# Side-chain replacements in a minibinder against a bacterial carboxymuconolactone decarboxylase-like protein

The target was a bacterial carboxymuconolactone decarboxylase-like domain-containing protein.

Target sequence: MSIERIDFAKVAPAAMQPFYSVEKYLGQCPLEPNLVELVKLRASQINGCGYCLDMHTKAARQNGENEQRLDVLNGWREVNLYSSRERAALAWTESLTLLSNNNVPDEVYEPLEKNFSETEIVDLTVLIAQINSWNRLAIALRKPLPVDAT

Starting binder: SIDDFLKKVDDRLWDLFFKYIEDEDDDDDDDDDDDDIGFDFDFFFYFQQYRRKFRREVKKKGGDVDAMDDDEIEEMVERAFQEMLREFKKKKKQ

Backbone model:
Amino acid sequence: MSIERIDFAKVAPAAMQPFYSVEKYLGQCPLEPNLVELVKLRASQINGCGYCLDMHTKAARQNGENEQRLDVLNGWREVNLYSSRERAALAWTESLTLLSNNNVPDEVYEPLEKNFSETEIVDLTVLIAQINSWNRLAIALRKPLPVDAT
Amino acid sequence: SIDDFLKKVDDRLWDLFFKYIEDEDDDDDDDDDDDDIGFDFDFFFYFQQYRRKFRREVKKKGGDVDAMDDDEIEEMVERAFQEMLREFKKKKKQ
Repeated sequence: MSIERIDFAKVAPAAMQPFYSVEKYLGQCPLEPNLVELVKLRASQINGCGYCLDMHTKAARQNGENEQRLDVLNGWREVNLYSSRERAALAWTESLTLLSNNNVPDEVYEPLEKNFSETEIVDLTVLIAQINSWNRLAIALRKPLPVDAT
Repeated sequence: SIDDFLKKVDDRLWDLFFKYIEDEDDDDDDDDDDDDIGFDFDFFFYFQQYRRKFRREVKKKGGDVDAMDDDEIEEMVERAFQEMLREFKKKKKQ
């Protein structure tokens, strides 16, 4: 089941170039790095992308993220471990990742307006679209997850 | 400022990354160590890890980083990028 279908970065490097350019922009935009990783992780949980979960869990730890917050992220609504800004971004992430299931309603958008500038909202939306695109590449083409050495 | 310095460093790291992945794509040399390692998505993952580490180390040093001219910055970043490549290639062979 986990046999790689296509090594997309090797087979189509030109197609990957725009994706890397967007990553450069997102890595330099004003969104704080810990928030960026929470967003990437939440989308990856919903889509079930193991490779992306491993990548962004490691990135979050590298940024000093708390292990409990990582462990319970999929239950973020149920626990008081995330700021209003983080909760707004997580709701936005879920709505846009499950876009076919909703019409991105005002009750998801309004908290975003209270916590983010217009530029940050666009950046966050681009971030969510980008991680969803990576999830699709990795899942559809069955990117192998390297096993960490013991 | 430290933020302006970090931006210059990061821009140069990305320039080297893009140059590297394009040059590796054009190389016909069948030496097994360089071409196979340079192109997979794992390299992008490792580059991102290295970027975050390097930026933290630069931020910790503070001090005289604002006094570096553009040539000094380029030399520092080039050395860092080449060290990253050596470490990545070593890790891939293990």

All structures and binding outcomes described here came from computation, and none was measured.

## 1. F45N

F45N, in the binder's third helix, raised predicted affinity. Phe45 had rested against the target's Tyr51 and Met55. Asparagine kept both contacts and added a hydrogen bond to Tyr51, suggesting that this site rewards a polar partner for the tyrosine. The gain came even though binder Asp40 now lay near the like-charged target Asp7. This variant became the template.

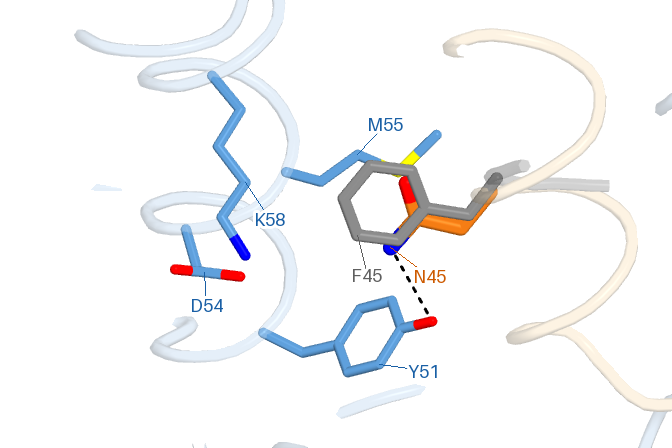
F45N beside target Tyr51, Asp54, Met55 and Lys58, with the old side chain gray, the new one orange and target residues blue. Throughout, dashed lines are the polar contacts of just the one model drawn; the discussion ignores those that don't recur across predictions.

## 2. W14F + D42E

With W14F + D42E, predicted affinity fell sharply. In the binder's first helix, Trp14 had spanned target Glu23 and Lys24, whereas phenylalanine reached only Lys24. In the third helix, Asp42 had hydrogen-bonded to target Tyr51 and formed a salt bridge with Lys143; the longer glutamate made neither bond. Either loss could have been responsible, and the template was kept.

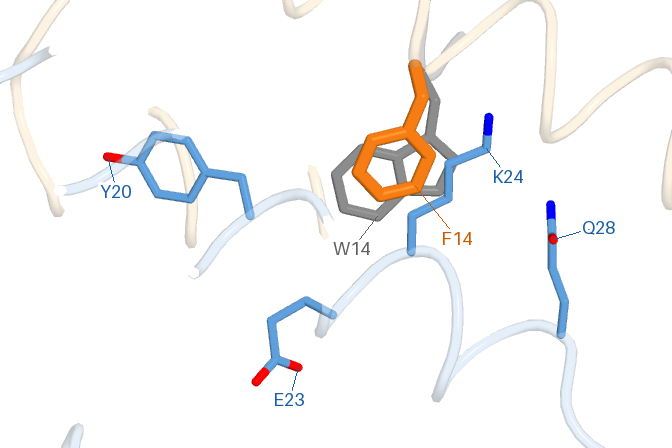
W14F with target Tyr20, Glu23, Lys24 and Gln28.

## 3. K7Q

Predicted affinity was essentially unchanged by K7Q. Lys7, in the binder's first helix, only grazed target Gln28, and glutamine did the same. The positive charge seemed to contribute little at this edge of the interface, and the replacement was not adopted.

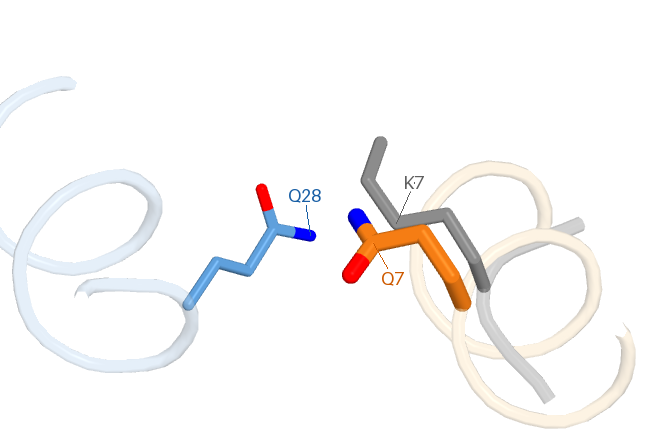
K7Q near target Gln28.

## 4. N45Y

N45Y left predicted affinity about level. Tyrosine gave up the hydrogen bond to target Tyr51 but still lay against Tyr51 and Met55, reached Asp54 and Pro146, and hydrogen-bonded to Asp54 and the Met55 backbone. The site evidently had room for a ring. Since asparagine and tyrosine both offer hydrogen bonds that phenylalanine cannot, polarity may have mattered more than size. Asn45 stayed.

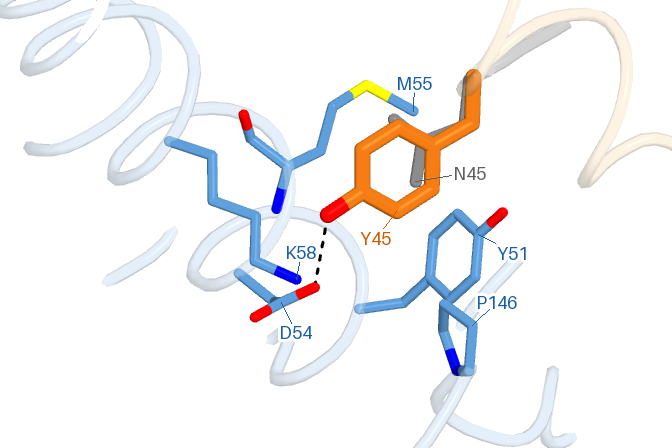
N45Y among target Tyr51, Asp54, Met55, Lys58 and Pro146.

## 5. K53Q

K53Q made no real difference to predicted affinity. Both lysine and glutamine at this position in the binder's third helix merely brushed target Gln62, so removing the charge broke no salt bridge. The template remained as it was.

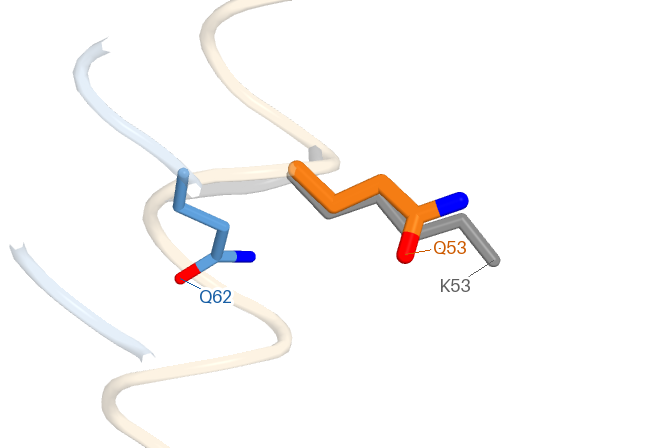
K53Q near target Gln62.

## 6. E24L

After E24L, predicted affinity held steady. Glu24 sat in a binder loop, in marginal contact with target Pro13, and leucine found no lasting partner. A hydrophobic side chain has little to offer without a surface to cover, and this one was not retained.

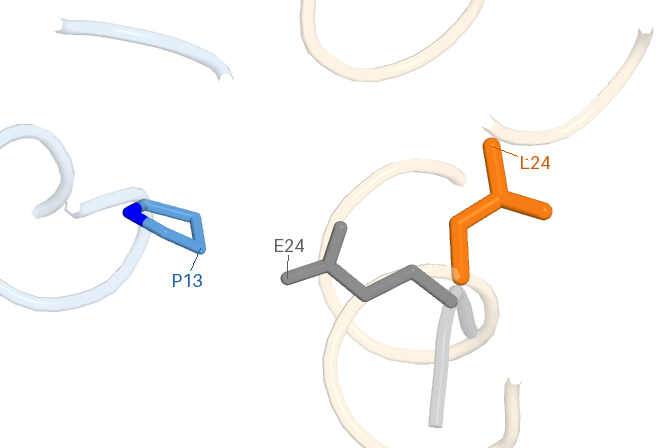
E24L near target Pro13.

## 7. N45E + R52Y

Predicted affinity fell with N45E + R52Y, both in the binder's third helix. Glu45 stayed against target Tyr51 and Met55 but lacked the hydrogen bond to Tyr51. Arg52 had lain along target Ala59 and Gln62, hydrogen-bonding to the latter. Tyrosine traded that bond for one to Glu37 and spread onto Pro33 and Asn63, while binder Gln49 lost its backbone hydrogen bond with Gln62.

Placing a carboxylate against methionine may have been costly, but the two effects could not be separated. Neither replacement was kept.

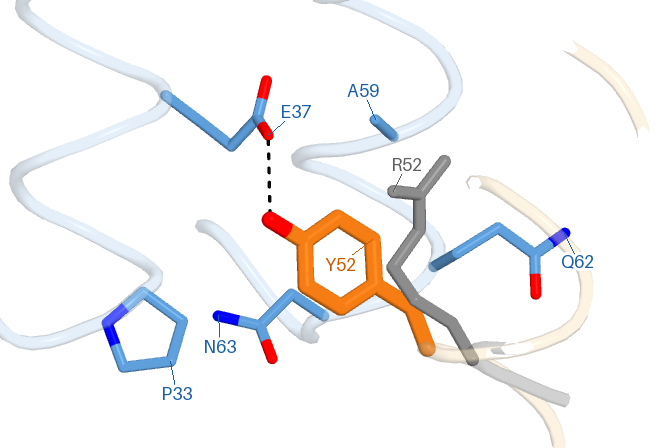
R52Y with target Pro33, Glu37, Ala59, Gln62 and Asn63.

## 8. F44W + R56Q

F44W + R56Q, also in the third helix, barely moved predicted affinity. Phe44 had touched target Tyr20, Glu23 and Met55; tryptophan kept Tyr20 and Glu23, while binder Gln48 picked up Met55. Gln56 preserved the hydrogen bond that arginine had made to the backbone of target Gln62, a job for which a neutral donor can suffice. The template was unchanged.

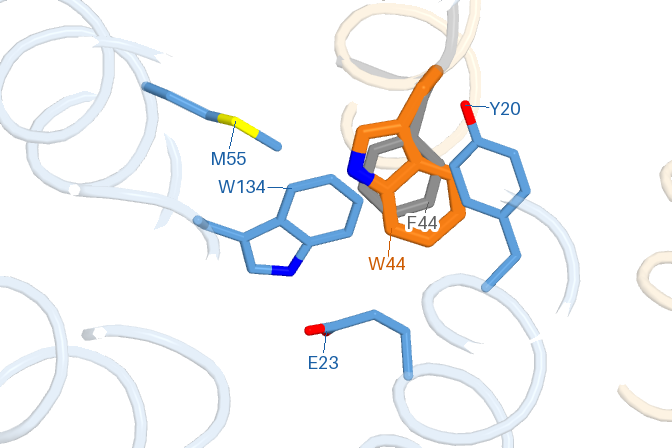
F44W with target Tyr20, Glu23, Met55 and Trp134.

## 9. K53P

K53P lowered predicted affinity. Proline made firmer contact with target Gln62 than lysine had, but binder Phe44 lost touch with target Met55. Proline has no backbone amide hydrogen to donate within a helix, so it probably disturbed the third helix, which carried much of the interface. It was discarded.

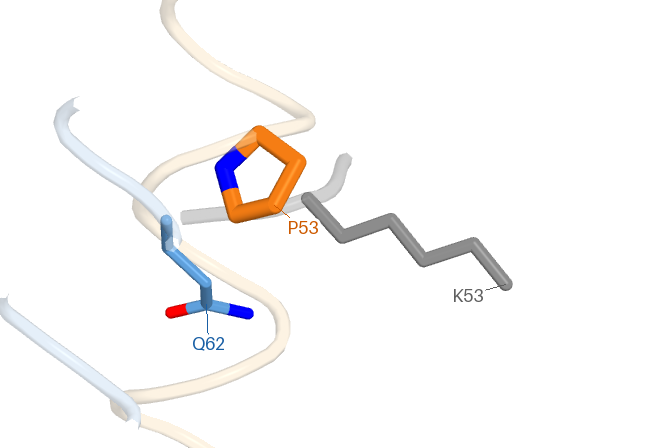
K53P beside target Gln62.

## 10. F18T + R52K

A large fall in predicted affinity followed F18T + R52K. Phe18, in the binder's first helix, had leaned on target Tyr20, whereas the small threonine only skimmed Gln17. Lys52 left target Ala59 and Gln62 for a salt bridge with Glu37, which also put it near the positive Lys40. Binder Phe41 and Phe44 both came away from target Met55.

Lost aromatic burial and charge repulsion were both plausible causes, though neither was isolated. The template stood.

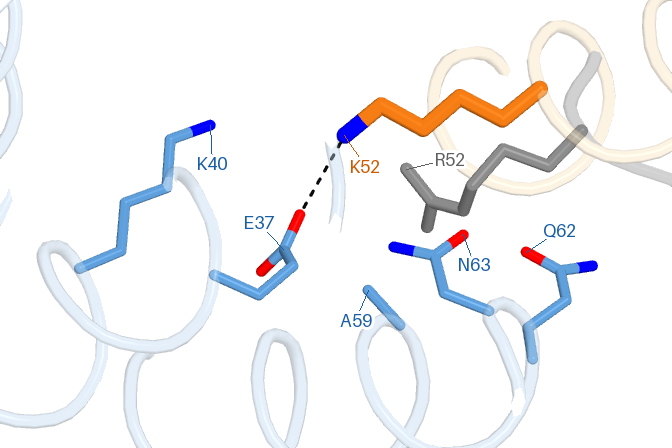
R52K with target Glu37, Lys40, Ala59, Gln62 and Asn63.

## 11. W14Q + R56S

W14Q + R56S brought predicted affinity down. The binder shifted on the target, with Gln14 abandoning the tryptophan's place over Glu23 and Lys24 to touch Gly27 and hydrogen-bond to its backbone. Ser56, presumably too short, lost the bond to the target's Gln62 backbone.

The contacts of the first helix rearranged around target Gln28, and binder Phe17 parted from target Tyr20. That pattern suggested Trp14 helped seat the helix, although Ser56 may have shared in the loss. Both were set aside.

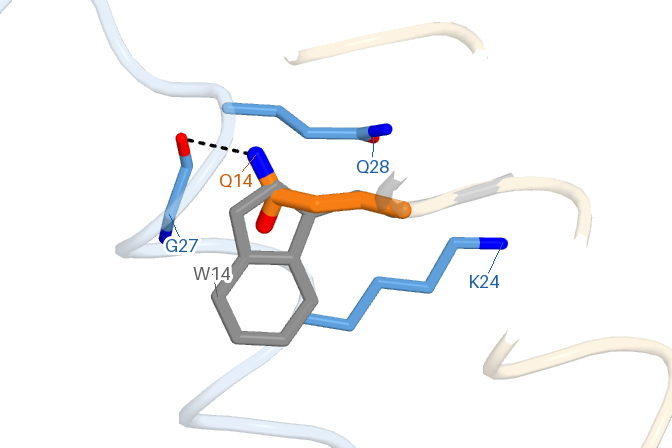
W14Q with target Lys24, Gly27 and Gln28, the old binder laid onto the new pose.

## 12. K53R + K91L

Predicted affinity rose with K53R + K91L. Arg53, like the lysine before it, had only glancing contact with target Gln62, and position 91, in the binder's fifth helix, had no stable target contact before or after. The contacts did not explain the gain, and neither replacement could be credited alone. Both entered the template.

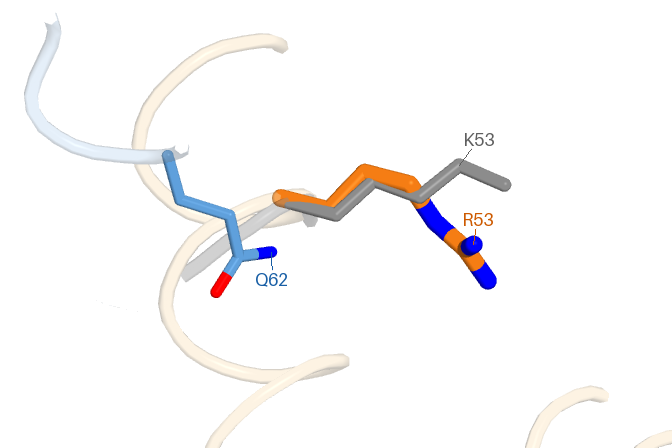
K53R near target Gln62.

## 13. R52H

R52H gave about the same predicted affinity as the template. Histidine still covered target Ala59 and Gln62, added Asn63, and hydrogen-bonded to Glu37 in place of Gln62. Binder Gln49 lost its backbone bond with Gln62 but gained contact with target Lys58.

These exchanges apparently balanced, so the hydrogen bonds lost here were dispensable in this setting, and the earlier falls with Tyr52 and Lys52 may have owed something to their companion replacements. Arg52 was retained.

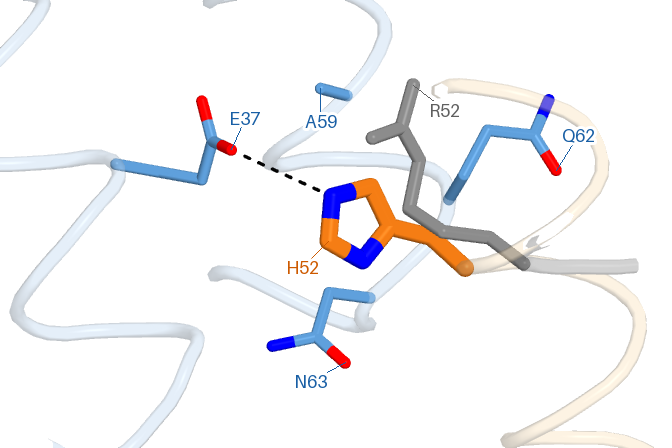
R52H with target Glu37, Ala59, Gln62 and Asn63.

## 14. W14F

On its own, W14F cut predicted affinity steeply. Phenylalanine again kept target Lys24 and lost Glu23, with no other change in contacts. The broad indole of tryptophan probably covered the aliphatic stems of both residues in a way the smaller ring could not. W14F could therefore have accounted for the fall in variant 2, leaving the cost of D42E unknown. Trp14 remained.

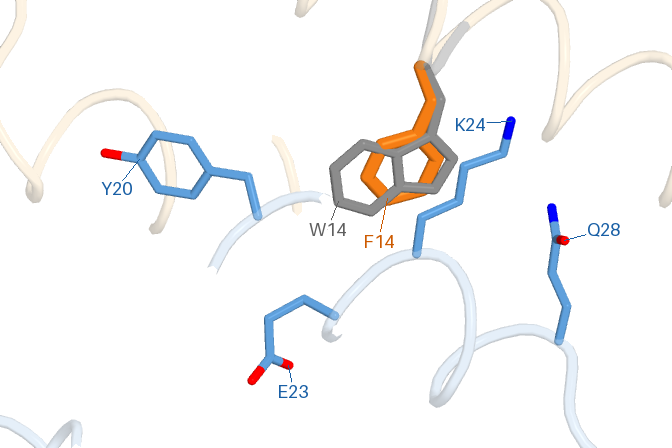
W14F against target Tyr20, Glu23, Lys24 and Gln28.

## 15. F39L

F39L, in the binder's second helix, increased predicted affinity. In the template, Phe39 made only faint contact with target Ala9 and Lys10. Leucine settled against Lys10 and Pro13, and a hydrogen bond formed between its backbone and that of Lys10. The smaller side chain likely let the main chains approach more closely. Binder Gln48 also gained contact with target Met55, and this variant became the template.

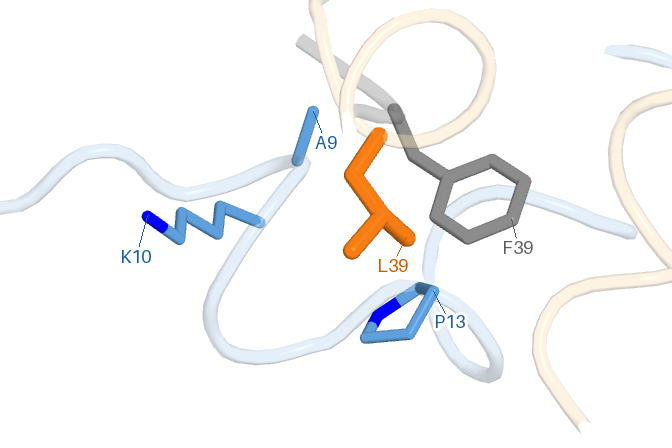
F39L with target Ala9, Lys10 and Pro13.

## 16. R55L

Predicted affinity neither rose nor fell appreciably with R55L. Although it lay in the binder's third helix, this position had no persistent target contact as either residue. Elsewhere, binder Asp36 gained a salt bridge with target Lys10 and binder Arg51 a hydrogen bond to the target's Gly27 backbone, while Gln48 slipped off target Met55. With no net benefit, the template kept Arg55.

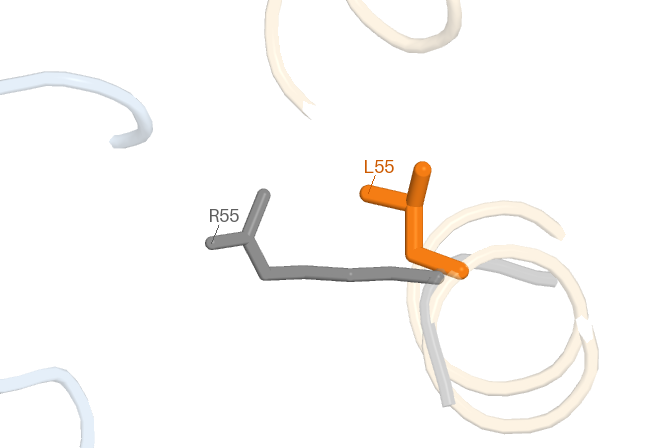
R55L, with no target residue close enough to be drawn.

## 17. R53P

With R53P, predicted affinity dropped. Proline again sat closer against target Gln62 than the residue it displaced, and again a binder contact with target Met55 disappeared, this time that of Gln48. The repeat supported the idea that proline distorts this helix at a cost the added contact cannot repay. It was not carried forward.

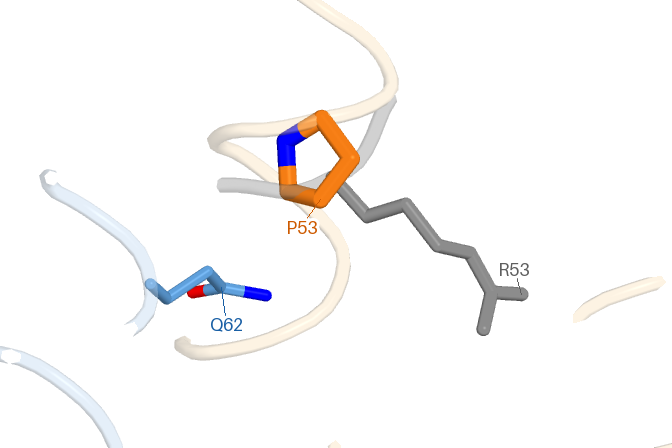
R53P beside target Gln62.

## 18. W14R

W14R caused a severe fall in predicted affinity. The binder could no longer be placed reliably on the target, so no new contacts could be read. A flexible, positive side chain was presumably a poor substitute for the indole that had lain over target Glu23 and the positive Lys24. The template was left intact.

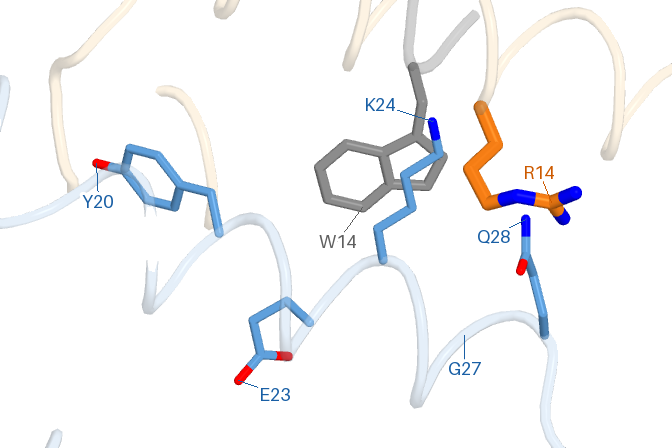
W14R with target Tyr20, Glu23, Lys24, Gly27 and Gln28.

## What the predictions favor against this target

The best design was variant 15, carrying F39L + F45N + K53R + K91L. Its interface was modelled with confidence, and its predicted affinity was far above that of the starting binder.

Final binder: SIDDFLKKVDDRLWDLFFKYIEDEDDDDDDDDDDDDIGLDFDFFNYFQQYRRRFRREVKKKGGDVDAMDDDEIEEMVERAFQEMLREFKKLKKQ

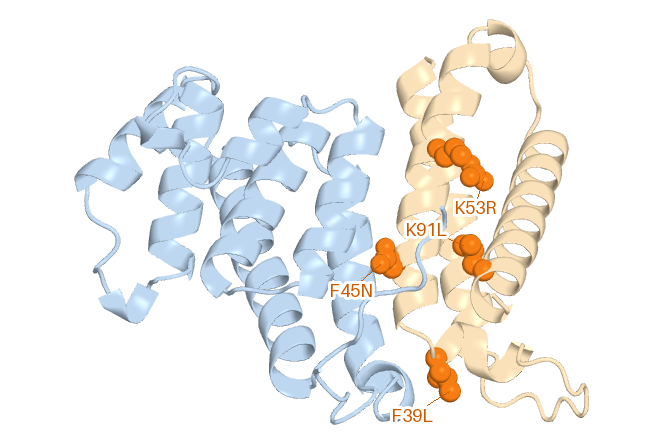
The final complex, with the target pale blue, the binder pale orange and the side chains that differ from the start as orange spheres.

In the binder's first helix, the predictions favored tryptophan at position 14, over target Glu23 and Lys24; every variant lacking it fared worse. Beside it, Phe17, Phe18 and Ile21 gave target Tyr20 hydrophobic cover, while Asp10 and Asp11 bonded to target Gln28, and Asp11 to Lys24 as well. In the second helix, leucine was preferred to phenylalanine at position 39, against target Lys10 and Pro13.

In the third helix, Phe41 lay among target Phe8, Tyr20, Tyr51, Trp134 and Lys143, and Asp42 bonded to Tyr51 and Lys143, though neither was tested alone. Either phenylalanine or tryptophan appeared acceptable at 44. Position 45 did best with a neutral hydrogen-bonding side chain, asparagine or tyrosine, by target Tyr51 and Met55. Arginine or histidine served at 52, across target Ala59 and Gln62, and arginine or glutamine at 56 reached the Gln62 backbone. Arg53 and Leu91 were favored as a pair, for no visible reason.

The predictions argued most clearly against replacing Trp14 or putting proline at 53. Glu42, Glu45, Thr18, Lys52, Tyr52 and Ser56 appeared only in unfavorable pairs and so deserve caution. The replacements tried at peripheral positions 7, 24 and 55 offered nothing, and extra contacts alone did not reliably raise predicted affinity.